# Reading a nanobody interface through its substitutions

The target is a thiol:disulfide interchange protein from Planctomycetaceae, possibly a single domain of it.

Target sequence: MKRALCLTALVTLSIFTLSTNSQAAPPFSFSKQAEPELNWQSDLQAAHKVATAQNKPMLLVFGADWCHYCKKLERETLNSKELSTYVNQSFVPVHIDVDKEKKVAQILKVSGLPCTIVLSPNADLLGRIDGFHTASPFHKQLEAARVKHQVIQRASSTAQ

Starting nanobody, numbered sequentially along the chain: EVQLVESGGGLVQAGGSLRLSCAASGRTSSINAMGWFRQAPGKERTFVARIDWSDGSTYYADSVKGRFTISRDNAKNTVYLQMNSLKPEDTAIYYCAAIRYIEPFTEEKYWGQGTQVTVSS

Predicted structure:
């Protein structure tokens, strides 16, 4: 009930994200920022739609503009070749800015940054990673969360 | 616990200058950075400036670059914000923040009570 109600409320906020991709075919991104290889969703509602459709856990990466370890996590860990491929295959990634999404951070009890939270499409808590980690230990914790998702799915299928 | 006390706010005419101060007390040995945020009436609190405690690196919001300067006094756990070329849109409550390093490689933010800055046209 708590998981479903929270996710439902968050989902209704992004119903207006329908956009046509009529962009001319540029050869490369024109952004001055490092180009992320991850398939970042625009908001939690968009992430929830994709996660539900693909039956994948959501990867909520909590950060803020003032957070240097958040930028380090993005640059060195999440955008590593190993993790970016793995995350794109197994998770639906989304950034949550704690200064803009205060309610989400409060509900999930996020006070220290960076914080990475893995939720099922039904808002089951699958994992929580506090702080910066390098790619190998981060991957290991994400894999544990992915396995927990599979176990919950099997239990749900047998219980009806 | 970290306590932050701001001072130096007030009323100033456009084009003028103000200097804000923020003194930290309590568990100050864990402070990794200090900074300033501001909140205009009816708006969200936004980042202004940060100074890292270990190496003195500074960071600024685009809206204040070249006009505001953050500096520190390590001996007194105090940070300053020199605000020059003030504009009416700089009118806000200015909050000091301390950013505390905690294990593992995690940052937490603490707030002061705020000081009012009002820039008249």
């Amino acid at each position: 009930m708590k998981r479903a109600l929270c996710l439902t409320a968050l989902v209704t906020l992004s119903i207006f994200t329908l956009s046509t991709n009529s962009q001319a075919a540029p050869p490369f991104s024109f952004s001055k920022q490092a180009e992320p290889e991850l398939n970042w969703q625009s908001d939690l509602q968009a992430a929830h739609k994709v996660a539900t459709a693909q039956n994948k856990p959501m990867l909520l990466v909590f950060g803020a503009d003032w957070c240097h370890y958040c930028k380090k996590l993005e640059r060195e860990t999440l955008n590593s070749k190993e993790l970016s491929t793995y995350v794109n295959q197994s998770f639906v990634p989304v950034h949550i800015d704690v200064d803009k999404e205060k309610k989400v951070a409060q509900i999930l009890k996020v006070s220290g940054l960076p914080c990475t939270i893995v939720l099922s499409p039904n808002a089951d808590l699958l994992g929580r990673i506090d702080g910066f980690h390098t790619a190998s230990p981060f991957h290991k914790q994400l894999e544990a969360a992915r396995v927990k998702h599979q176990v919950i799915q099997r239990a749900s299928s047998t219980a009806q | 616990e970290v306590q932050l006390v701001e001072s130096g706010g007030g009323l100033v005419q456009a084009g003028g200058s103000l200097r804000l101060s923020c003194a930290a007390s309590g568990r100050t040995s864990s402070i990794n950075a200090m900074g300033w945020f501001r909140q205009a009436p009816g708006k969200e609190r936004t980042f202004v400036a940060r100074i890292d405690w270990s190496d003195g690196s500074t960071y600024y919001a685009d809206s204040v670059k070249g006009r505001f300067t953050i500096s520190r006094d390590n001996a007194k756990n105090t940070v300053y914000l020199q605000m020059n070329s003030l504009k009416p849109e700089d009118t806000a409550i200015y909050y000091c923040a301390a950013i505390r390093y905690i294990e593992p490689f995690t940052e937490e933010k603490y707030w002061g009570q705020g000081t009012q800055v009002t820039v008249s046209s």

All structures here are computed models, and the binding outcomes drawn from them are predictions, not measurements.

## Trial 1

Q: Binder D52 in CDR2 grazes target H68, while P104 in CDR3 brushes target D130, G131 and F132. What happens with D52T and P104I together?

A: The pair scores far below the starting design, which remains the incumbent. No reliable pose emerges, and neither substitution can be blamed individually.

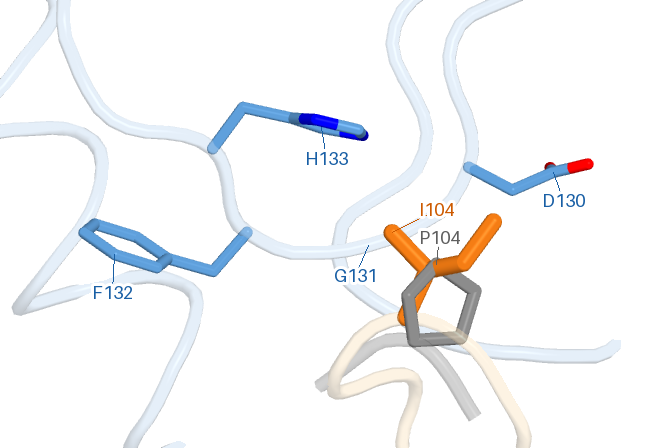
P104I near target D130, G131, F132 and H133, with the old side chain gray, the new one orange and target residues blue. In every panel, a dashed line is a polar contact in that particular model; the text follows the consensus of the predictions, so the two can differ.

## Trial 2

Q: Binder R50 in CDR2 packs against target H68 and hydrogen-bonds to it and to the target's W66 backbone. Binder I99 in CDR3 rests on that tryptophan. How do R50W and I99L fare?

A: They score far below the incumbent, without a dependable pose. Lost arginine bonds or crowding around target W66 could be responsible.

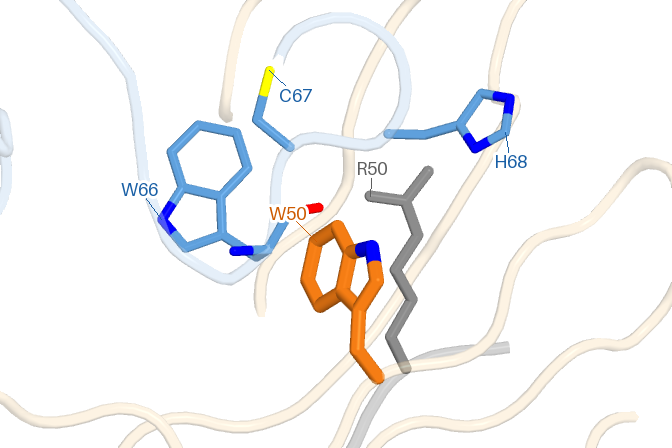
R50W beside target W66, C67 and H68.

## Trial 3

Q: What does D52E do by itself, lengthening the binder aspartate that skims target H68?

A: It scores far below the incumbent. The model cannot place this binder with confidence, so no contacts explain the drop.

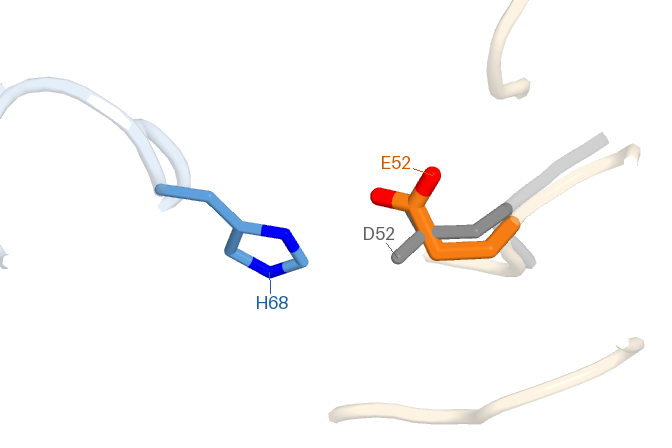
D52E beside target H68.

## Trial 4

Q: Binder I99 lies against target W66. Binder F105 in CDR3 packs on target Y69 and F132, bonding backbone to backbone with the latter. What follows from I99V with F105Y?

A: This design scores above the incumbent and replaces it, carrying both substitutions forward. V99 and Y105 keep their predecessors' contacts. The smaller valine or the added hydroxyl may improve the fit, but this trial cannot separate them.

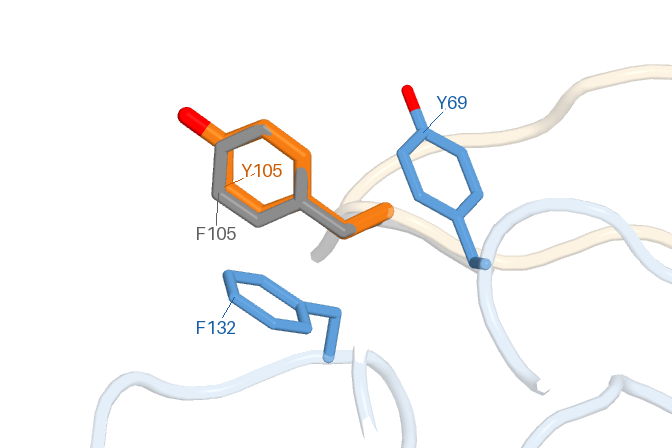
F105Y with target Y69 and F132.

## Trial 5

Q: Binder E107 in CDR3 lies along target W66, C67, H68 and Y69. It hydrogen-bonds to the target's H68 side chain and H68 and Y69 backbone, and pairs its own backbone with target L113. What is the effect of E107G?

A: The variant scores far below the incumbent and has no trustworthy pose. Glycine removes the whole side chain, probably taking away a central anchor.

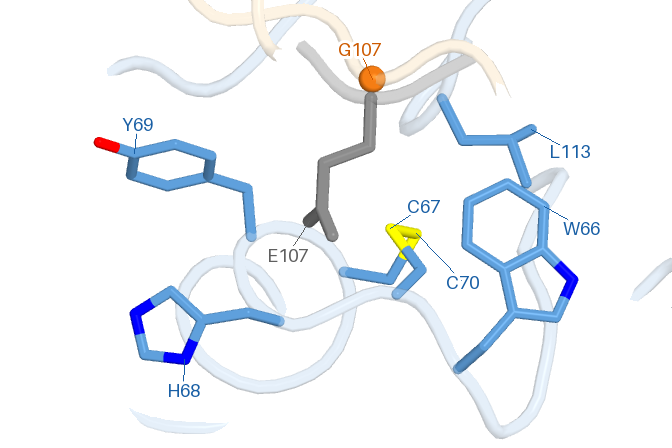
E107G amid target W66 through C70 and L113.

## Trial 6

Q: Binder P104 now only brushes target G131. How does P104G compare?

A: Glycine scores above proline, and this design becomes the incumbent. G104 makes only glancing contact with target D130, G131 and F132. The gain may instead come from backbone freedom, which could help neighboring binder Y105 settle.

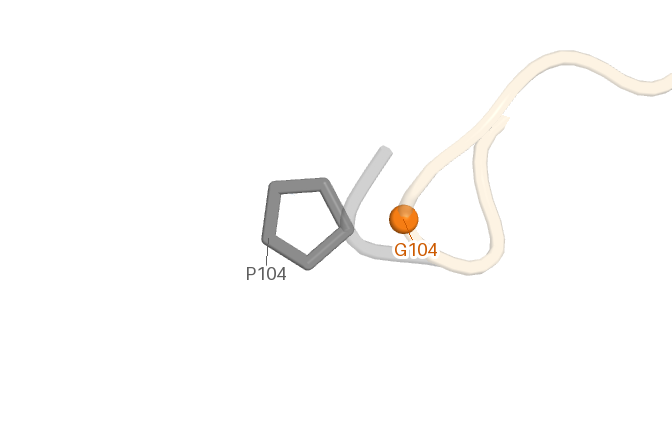
P104G, with no target residue close enough to be drawn.

## Trial 7

Q: In the incumbent, binder R50 simply packs against target W66. What comes of R50F?

A: It scores below the incumbent. F50 still rests on the tryptophan, and binder D52 gains a hydrogen bond to target H68, so the contacts do not account for the decline. Arginine's charge or flexibility may matter.

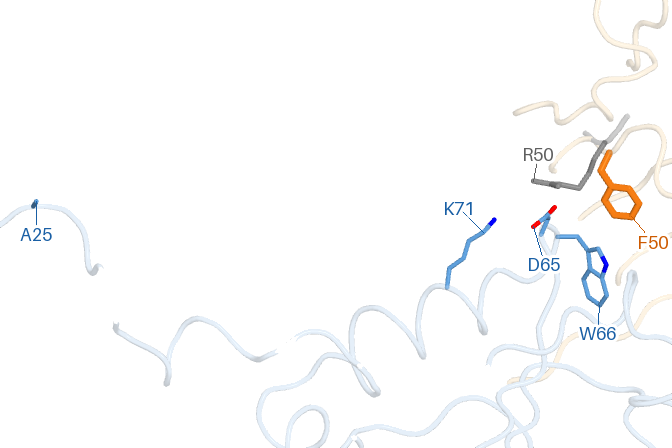
R50F near target D65, W66 and K71.

## Trial 8

Q: Binder E107 covers target W66 through Y69 and hydrogen-bonds to the backbone of target H68, Y69 and L113. What does the shorter acid of E107D do?

A: Aspartate scores far below glutamate. It retains those hydrogen bonds and still packs on target W66 and C67, but no longer on H68 and Y69. Charge alone appears insufficient, and glutamate's extra methylene probably lets it bond and pack at once.

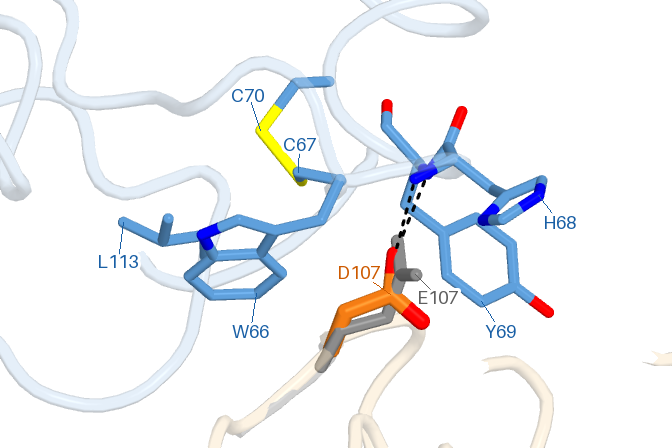
E107D amid target W66 through C70 and L113.

## Trial 9

Q: Binder R50 leans on target W66, and binder Y105 contacts target Y69 and F132, with a backbone bond to F132. Where do R50V and Y105S leave the design?

A: Together they score far below the incumbent, and the pose is uncertain. Both shrink side chains that meet target aromatics, so lost packing is plausible at either position.

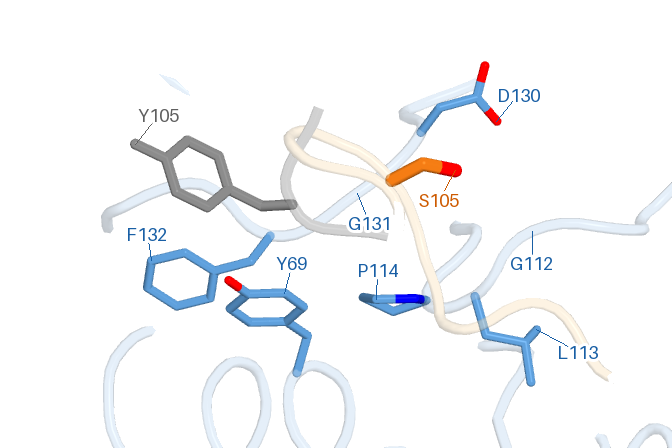
Y105S, laid onto the earlier design's pose, near target Y69, L113, P114 and F132.

## Trial 10

Q: E107I puts a branched hydrocarbon where the binder's glutamate packs on target W66 through Y69 and bonds to their stretch of backbone. How does it rank?

A: It scores far below the incumbent, with no credible pose. Isoleucine's side chain cannot accept hydrogen bonds. Taken with glycine and aspartate, this suggests that the site needs both reach and a polar tip.

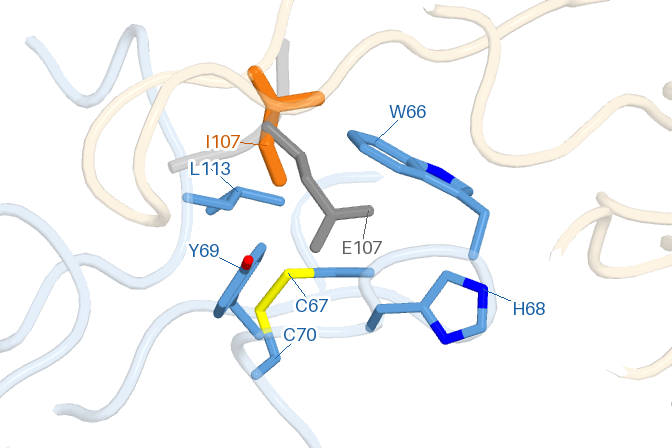
E107I amid target W66 through C70 and L113.

## Trial 11

Q: Binder Y101 in CDR3 packs against target Y69. What happens when Y101F removes its hydroxyl?

A: The variant scores about level with the incumbent, so tyrosine stays. F101 keeps the packing, and binder framework residue R45 gains a backbone hydrogen bond with target K102. The ring seems to matter more than the hydroxyl.

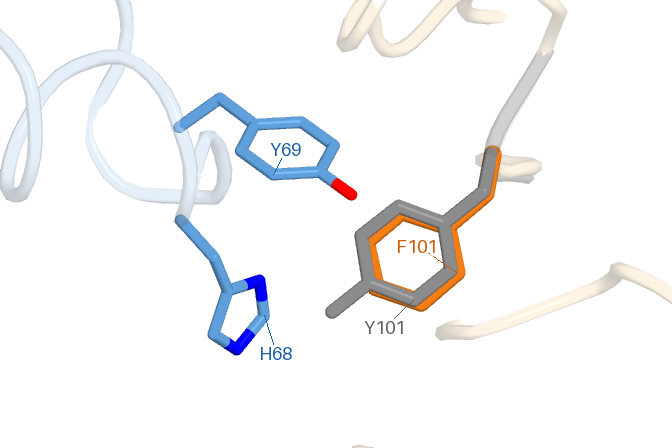
Y101F beside target H68 and Y69.

## Trial 12

Q: Binder D52 has no steady target contact in the incumbent. What does D52E do in this background?

A: It scores above the incumbent and is carried forward. E52 hydrogen-bonds to target H68, probably thanks to its longer reach. The same substitution fared very badly in trial 3, before I99V, F105Y and P104G, so its value appears to depend on CDR3.

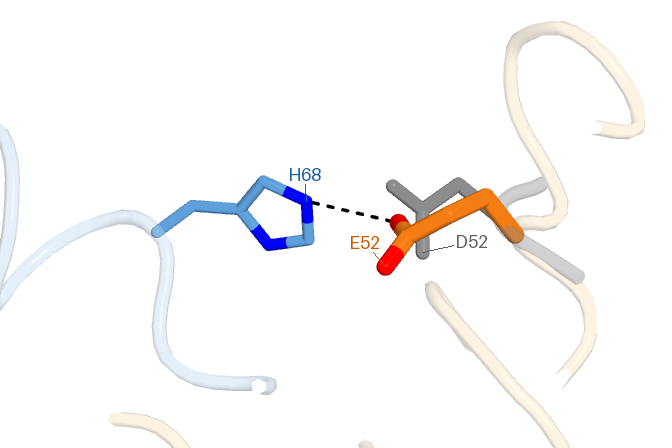
D52E with target H68.

## Trial 13

Q: Binder Y101 still rests on target Y69. How does a different ring, Y101H, perform?

A: Histidine scores below tyrosine. H101 keeps the contact, and binder E108 adds packing on target S111. Since phenylalanine was tolerated, the smaller, more polar imidazole may be a poorer partner for target Y69.

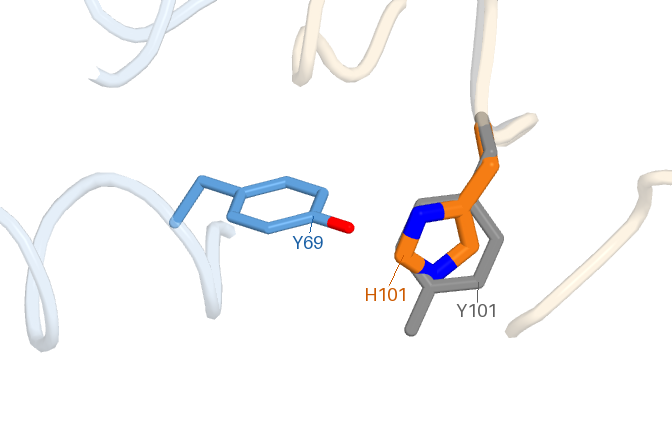
Y101H beside target Y69, with the old binder laid onto the new pose.

## Trial 14

Q: Binder E108 in CDR3 hydrogen-bonds to target S111. What results from E108D?

A: This design scores far below the incumbent. D108 only grazes the serine, and the binder also loses F37 packing on target D99, V99 packing on target W66 and the E52 bond to target H68. Binder R50 and G104 gain bonds to the backbone of target W66 and F132, respectively. The shorter acid probably shifts the whole interface.

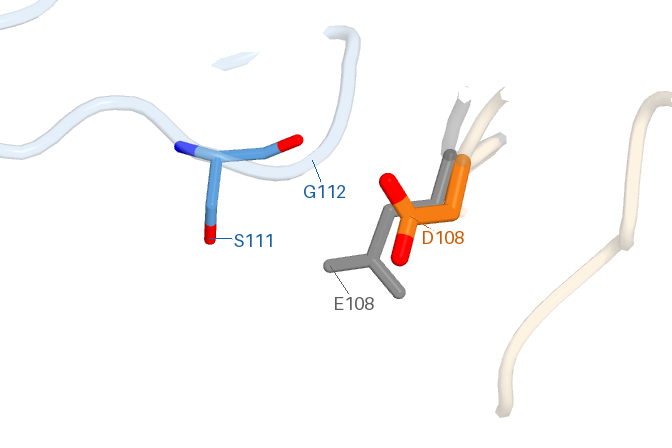
E108D near target S111 and G112.

## Trial 15

Q: Binder V99 packs on target W66. What if V99I restores the starting residue?

A: Isoleucine scores far below valine, leaving no convincing pose. The starting design accommodated it, but the present interface may lack room for the extra carbon. This supports valine in the current background without settling the credit for trial 4.

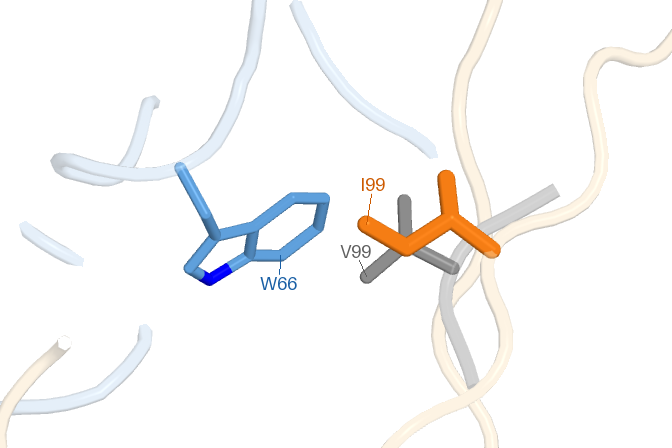
V99I beside target W66.

## Trial 16

Q: Binder K109 in CDR3 lies against target W66 and forms a salt bridge with target D99. How does K109R fare?

A: Despite keeping the charge, it scores far below the incumbent. R109 retains the salt bridge but leaves target W66, which binder A33 and F37 now touch. Binder F37 loses target D99, binder E52 and E107 lose bonds to the target's H68 side chain, and binder R45 sits near the like charge of target K102. The broader guanidinium group likely disturbs the surrounding fit.

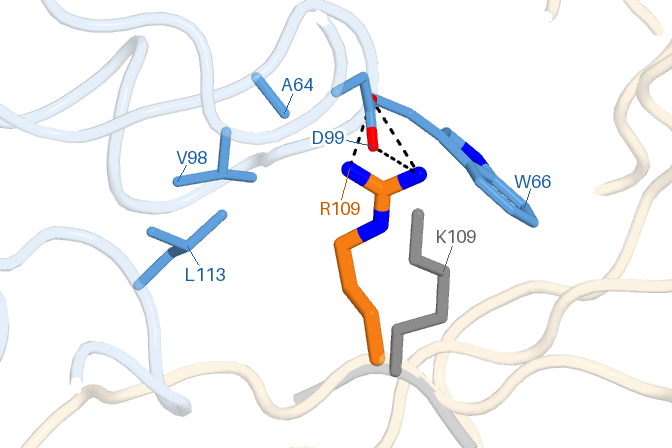
K109R among target W66, V98, D99 and L113.

## What the target wants from a binder

The best design comes from trial 12 and carries D52E, I99V, P104G and F105Y. It scores far above the start, with a confidently predicted interface.

Final sequence: EVQLVESGGGLVQAGGSLRLSCAASGRTSSINAMGWFRQAPGKERTFVARIEWSDGSTYYADSVKGRFTISRDNAKNTVYLQMNSLKPEDTAIYYCAAVRYIEGYTEEKYWGQGTQVTVSS

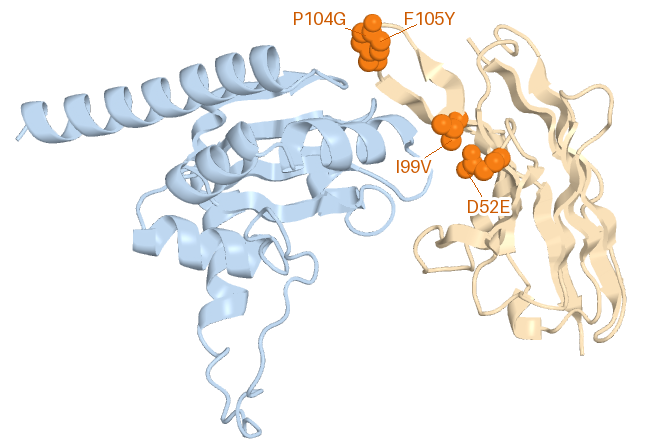
The whole final complex, with the target pale blue, the binder pale orange and side chains that differ from the start as orange spheres.

The predictions favor a binder that grips target W66 through Y69, mainly with CDR3. At the center, binder E107 combines packing with hydrogen bonds to the target backbone. Target W66 is best met by binder R50, a compact V99 and K109, which also pairs with target D99. Target Y69 suits tyrosine or phenylalanine at binder position 101 and an aromatic at 105, which also reaches target F132.

Around this core, the models favor glycine at binder position 104, glutamate at 108 for target S111 and, with the revised CDR3, glutamate at 52 for target H68. Binder T106 and framework residues F37 and R45 also touch the target, though they were never varied.

The predictions argue against shortening the binder's glutamates, removing the acid at 107, enlarging V99, or placing histidine at 101, phenylalanine at 50 or arginine at 109. On this surface, matching charge is not enough, because side-chain length and shape also appear to govern predicted binding.